# Substitutions in a minibinder against a Pseudomonas immunity protein 30 domain

The target was an Immunity protein 30 domain-containing protein from Pseudomonas, possibly a single domain of it, and the binder was a 68-residue minibinder.

Target sequence: MNDVIKEFDELCDMAIAAFGEELDISYEMSLLNILEFVKKHPGYKEDFIDKFKLILMSGNSPFEVVAFCMRELQWPEIKEFVISNMNPSEDPRSEALRSTLTAYDELWPDADLYSYYCMD

Starting binder: MSNLEKRLIFLRRQYGRFVTNFYETNKKITGDPEEIKRRMDKAYEIFDEMHFEEIIRLEKKLEEKRAQ

The binder's two helices lay across helices and loops of the target. At one end, the binder's termini met target F19, G20, E21 and Y27. Along helix 1, arginines paired with target E64, D110 and D112, beside nonpolar contacts with target L113. At the far end, both helices met the target stretch from P88 to R98.

All structures and binding effects described here were computed, not measured. Each mutant was built on and compared with the baseline, the best design up to that point. Residues belong to the binder unless labelled as the target's.

(1) In the R7E mutant, predicted recognition of the target was far poorer. R7, in helix 1, had rested against target F19 and formed a salt bridge with target E64, whereas the mutant could not be placed reliably on the target. Charge reversal probably turned attraction into repulsion. The starting design remained the baseline.

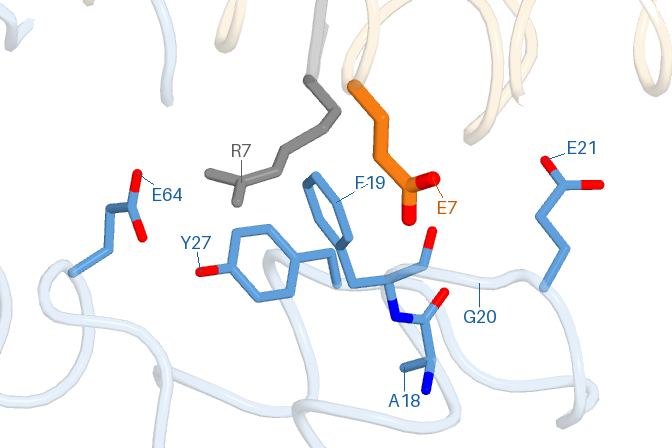
R7E near target F19, E21, Y27 and E64, with the old side chain gray, the new one orange and target residues blue. Throughout, dashed lines are the polar contacts of just the one model drawn; the discussion ignores those that don't recur across predictions.

(2) H51L was predicted to make the binder far more potent at binding the target. H51, in helix 2, had no stable target contact, and leucine only grazed target F63. N3 and L4 also shifted toward target G20 to E22, with N3 leaving target S26 and Y27. These contacts hardly explained so large a gain, although leucine may have suited a nonpolar environment or stabilized the helix. H51L was carried forward.

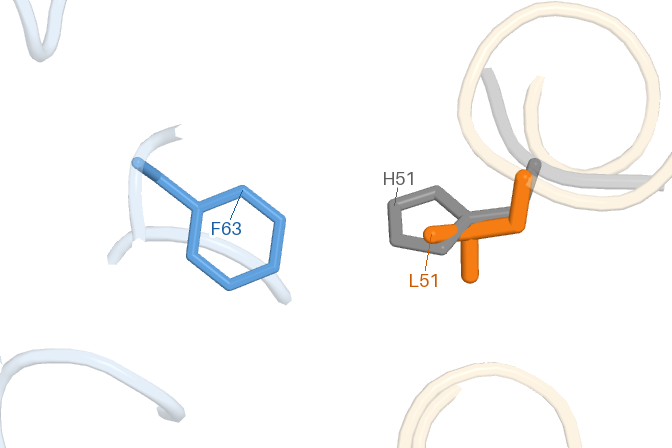
H51L beside target F63.

(3) For F22Y with K61N, computed binding was steady. Tyrosine kept the contact between position 22 and target P92, while N61 gave up a salt bridge to target E21 and only brushed target G20. That bridge appeared dispensable in this combination. Neither substitution was kept.

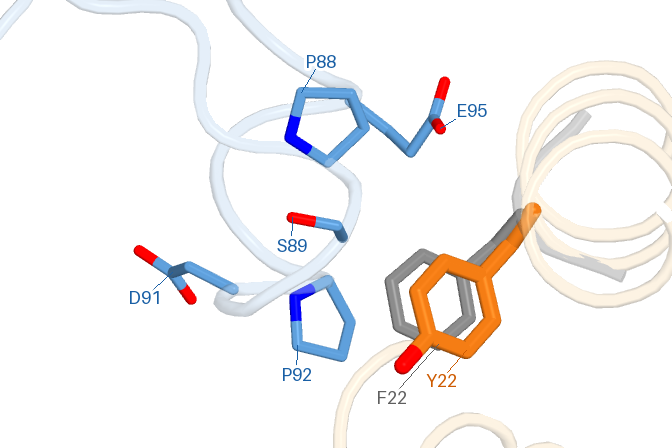
F22Y near target P88, S89, P92 and E95.

(4) In the N26H mutant, modelled recognition was intact. N26, late in helix 1, had only skimmed target P88 and S89. Histidine lay against target S89 and hydrogen-bonded to its backbone, but contacts of R13 with target L113 and F18 with target F63 lapsed. The baseline was unchanged.

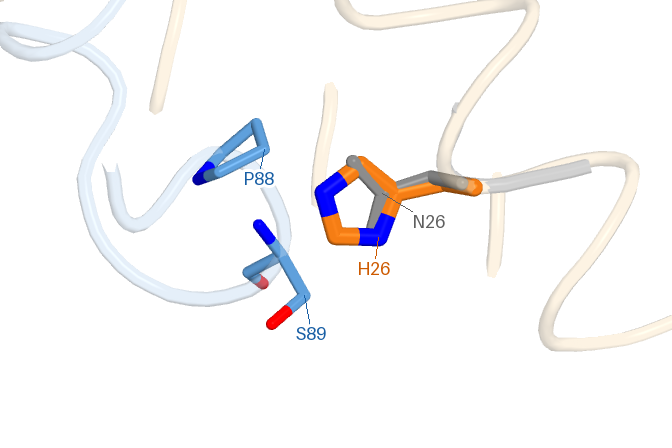
N26H beside target P88 and S89.

(5) N3H with A43L was predicted to weaken binding. H3 kept a hydrogen bond to the backbone of target E21 and also reached target A18 and Y27. L43 touched target P92 as alanine had, but E49 and M50 lost target R93, and L4 lost its backbone bond to target E22. The bulkier leucine may have displaced helix 2, though neither substitution was tested alone. Both were discarded.

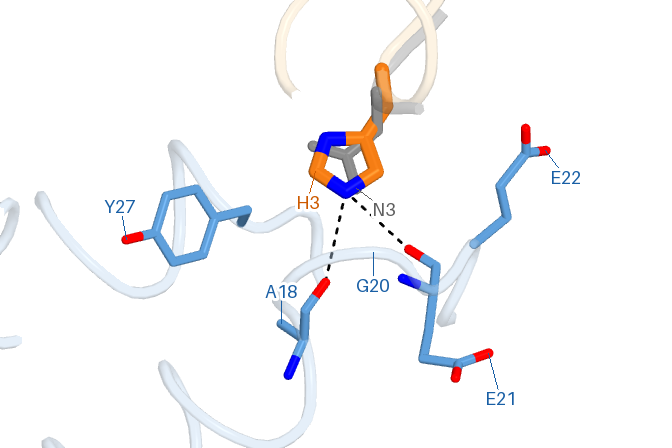
N3H near target A18, E21, E22 and Y27.

(6) For F10W, predicted binding was higher. F10, in helix 1, had sat against target F63, E64 and L113. Tryptophan retained these partners and extended to target F19, suggesting that its larger ring filled this mostly nonpolar site better. F10W joined H51L in the baseline.

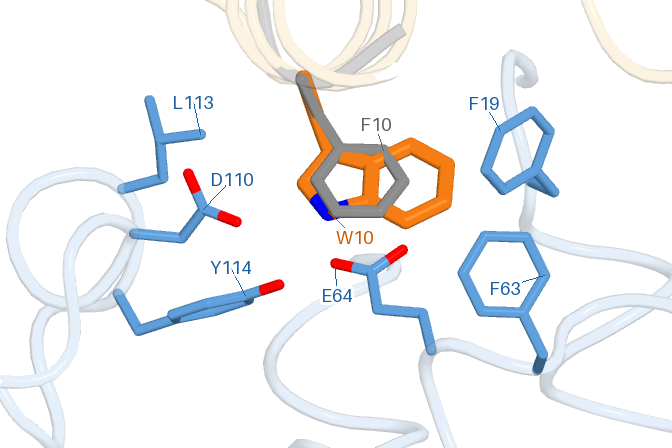
F10W among target F19, F63, E64 and L113.

(7) In the R57K mutant, computed recognition was preserved. Lysine kept the positive charge in helix 2 but lost the salt bridge to target E21, and R39 separated from target S89 and E90. These polar links apparently contributed little net benefit. R57 was retained.

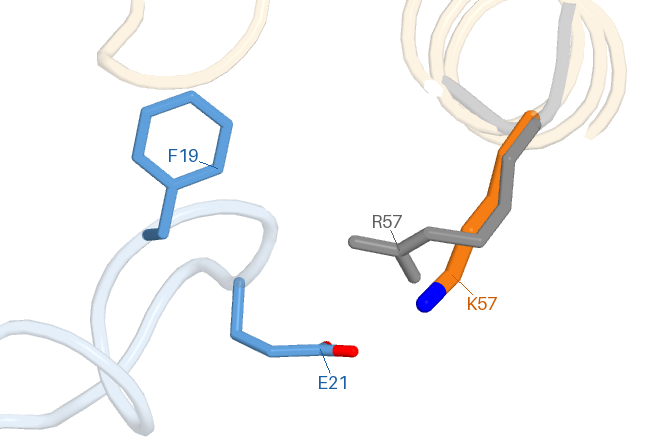
R57K near target F19 and E21.

(8) E54L left the binder about equally potent in predicted binding. Both side chains leaned on target F19 from helix 2, so a more hydrophobic residue offered no evident advantage there. Elsewhere, N21 gained a hydrogen bond to target E95, while losses included the bond from T25 to target R98. The substitution was not adopted.

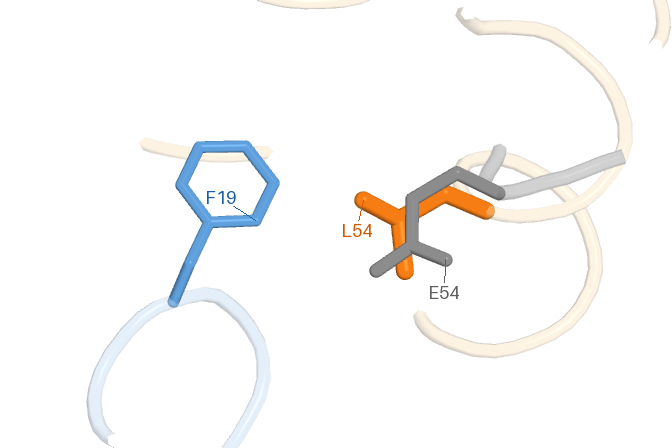
E54L beside target F19.

(9) For F22M, modelled binding held steady. Methionine stayed against target P92 and exchanged target E95 for target P88. A flexible nonpolar chain seemed to cover the proline about as well as an aromatic ring. The baseline kept F22.

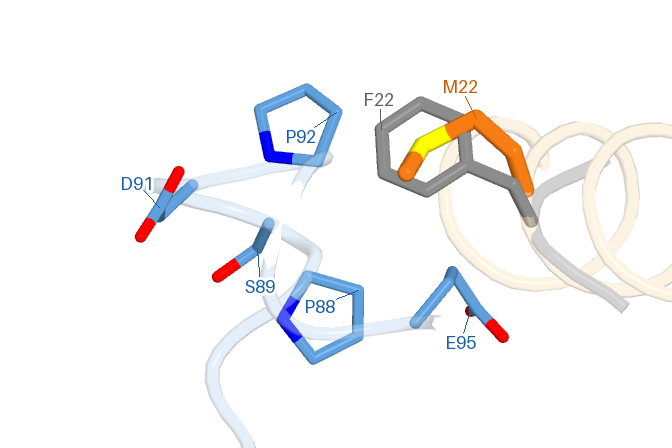
F22M near target P88, P92 and E95.

(10) In the mutant combining R13E and F18R, predicted recognition was far poorer. R13 had formed salt bridges with target D110 and D112 and touched target L113, but glutamate made no lasting contact. R18 stayed against target E95 and A96 but lost target F63. Repulsion from the aspartates and a charge replacing an aromatic ring were both plausible causes, and they could not be separated. Both substitutions were dropped.

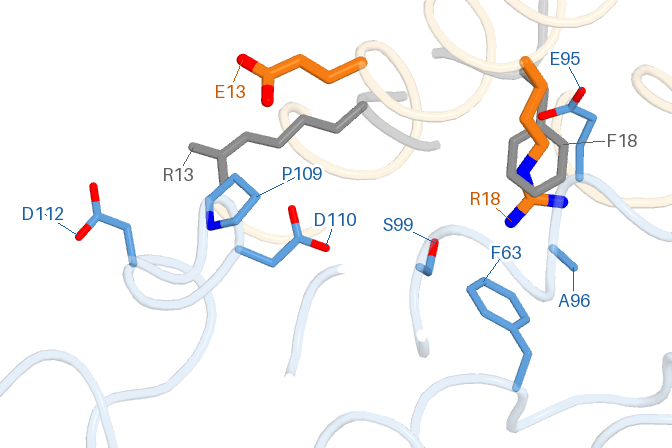
R13E and F18R with target F63, E95, A96, D110 and D112.

(11) F18N was predicted to render the binder less potent at binding. F18 had spanned target F63, E95 and A96 from helix 1, whereas asparagine reached only target E95. W10 also lost target F19 and F63. The small polar side chain probably covered this surface too poorly, and F18 was retained.

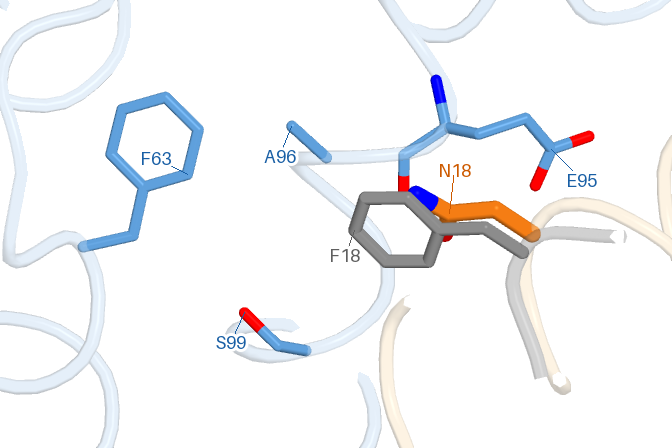
F18N near target F63, E95, A96 and S99.

(12) For I46V, computed binding was essentially unchanged. The shorter valine still reached target P92 and R93 from helix 2, which probably explained the tolerance, although R39 lost its salt bridge to target E90. The baseline stood.

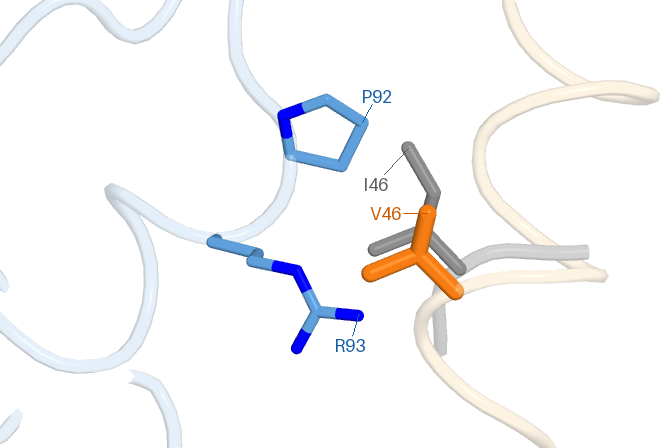
I46V beside target P92 and R93.

(13) In the L4S mutant, modelled recognition was poorer. Near the start of helix 1, leucine's contact with target G20 gave way to a serine hydrogen bond with target E21. L58 also lost target G20, and R57 its bridge to target E21. The new bond apparently did not make up for the nonpolar cover of this loop. L4 was retained.

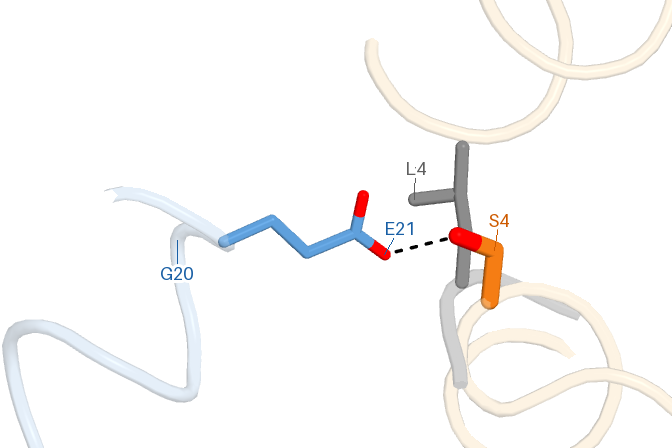
L4S beside target G20 and E21.

(14) I9Y with W10R was predicted to weaken binding greatly. Tyrosine preserved the contact of position 9 with target L113. Arginine, however, lost tryptophan's seat among target F19, F63 and E64 and only grazed target Y27, L113 and Y114. Q14 also lost its hydrogen bonds to target S99 and D110. The contacts pointed toward position 10, but its effect was not isolated. Neither substitution was kept.

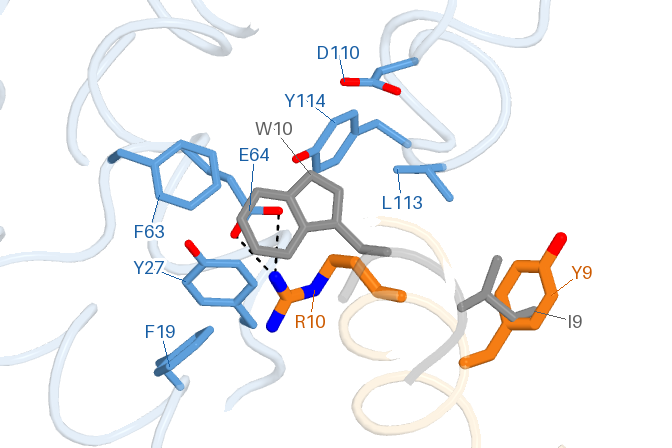
I9Y and W10R with target F19, Y27, F63, E64, L113 and Y114.

(15) For F47I with R57E, predicted binding was lower. Both helix 2 positions disengaged, with position 47 leaving target P92 and E95 and position 57 leaving target E21. R57K had lost the same salt bridge without penalty, so the missing ring, the added negative charge or both were likelier causes. The pair was discarded.

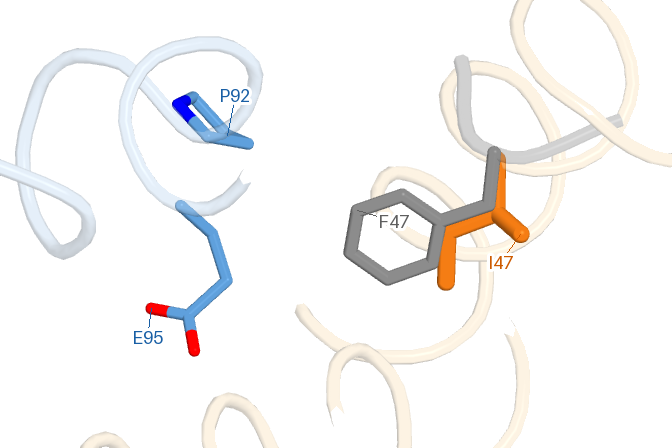
F47I near target P92 and E95.

(16) In the V19A mutant, computed recognition was intact. Neither side chain at this helix 1 position made a persistent target contact, consistent with a minor role in binding. The baseline kept V19.

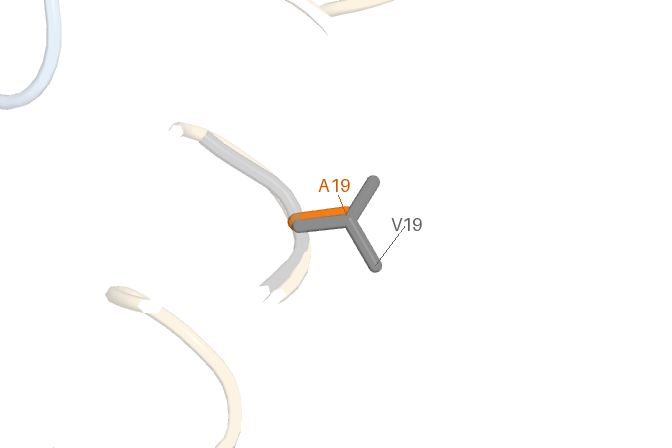
V19A, with no target residue close enough to be drawn.

(17) F18Y with T25S left predicted binding potency about the same. Y18 kept target E95 and A96, and S25 kept target P88 and S89 without threonine's hydrogen bond to target R98. W10 gained a hydrogen bond to target E64. Positions 10 and 18 both lost target F63, as in F18N, suggesting that aromatic bulk at position 18 mattered more than that particular contact. Neither substitution was adopted.

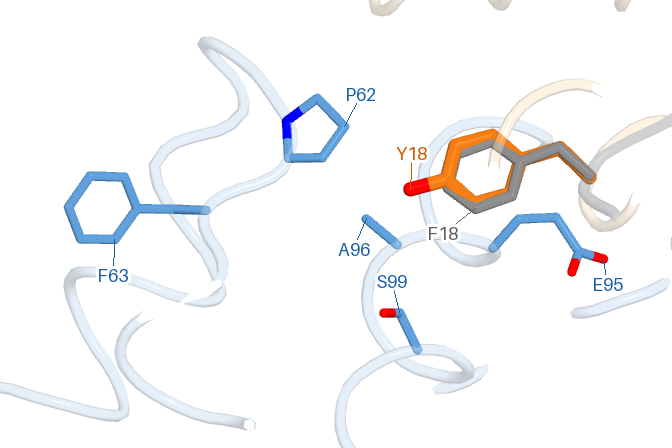
F18Y near target F63, E95, A96 and S99.

(18) For N26Q with K42Y, predicted binding was higher. Glutamine hydrogen-bonded to the backbone of target S89, which asparagine had scarcely reached. In helix 2, tyrosine settled against target P92, whereas lysine had lacked a stable partner. N26H had made a similar bond without benefit, hinting at a role for the ring against proline, but neither substitution could be credited alone. Both were carried forward.

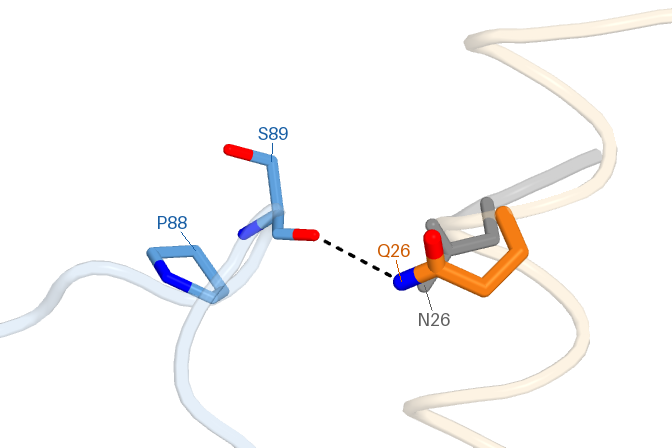
N26Q beside target P88 and S89.

The best design combined F10W, N26Q, K42Y and H51L. It was predicted to bind far better than the starting design, with a confidently modelled interface.

Final binder: MSNLEKRLIWLRRQYGRFVTNFYETQKKITGDPEEIKRRMDYAYEIFDEMLFEEIIRLEKKLEEKRAQ

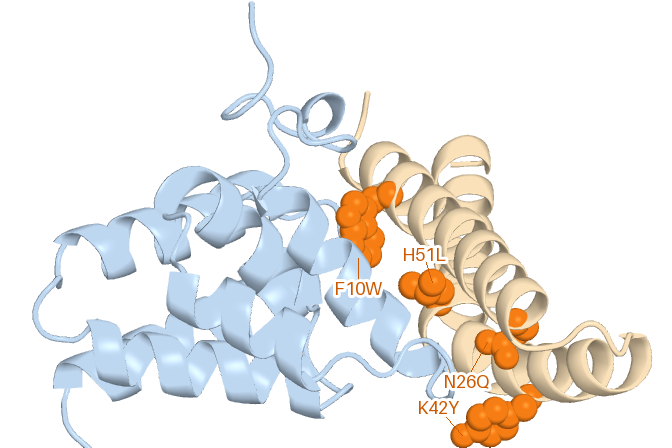
The final complex, with the target pale blue, the binder pale orange and side chains that differ from the start as orange spheres.

Overall, the predictions favored large nonpolar side chains flanked by positive charge. Tryptophan was preferred at position 10, against target F63, E64 and L113, as were an aromatic ring at position 18 and leucines at positions 4 and 51. Arginines at positions 7, 13 and 17 matched target E64, D110 and D112, although only R7 was varied alone. Target P92 was surrounded by F22, Y42, A43, I46 and F47, with Q26 bonding to the nearby target backbone. Methionine at 22 and valine at 46 were tolerated there.

The predictions disfavored glutamate at position 7 and small polar residues at positions 4 and 18. They also disfavored, on the evidence of pairs only, R13E with F18R, I9Y with W10R, F47I with R57E, and N3H with A43L. An added hydrogen bond did not by itself ensure better predicted binding, and the individual salt bridges to target E21 appeared expendable.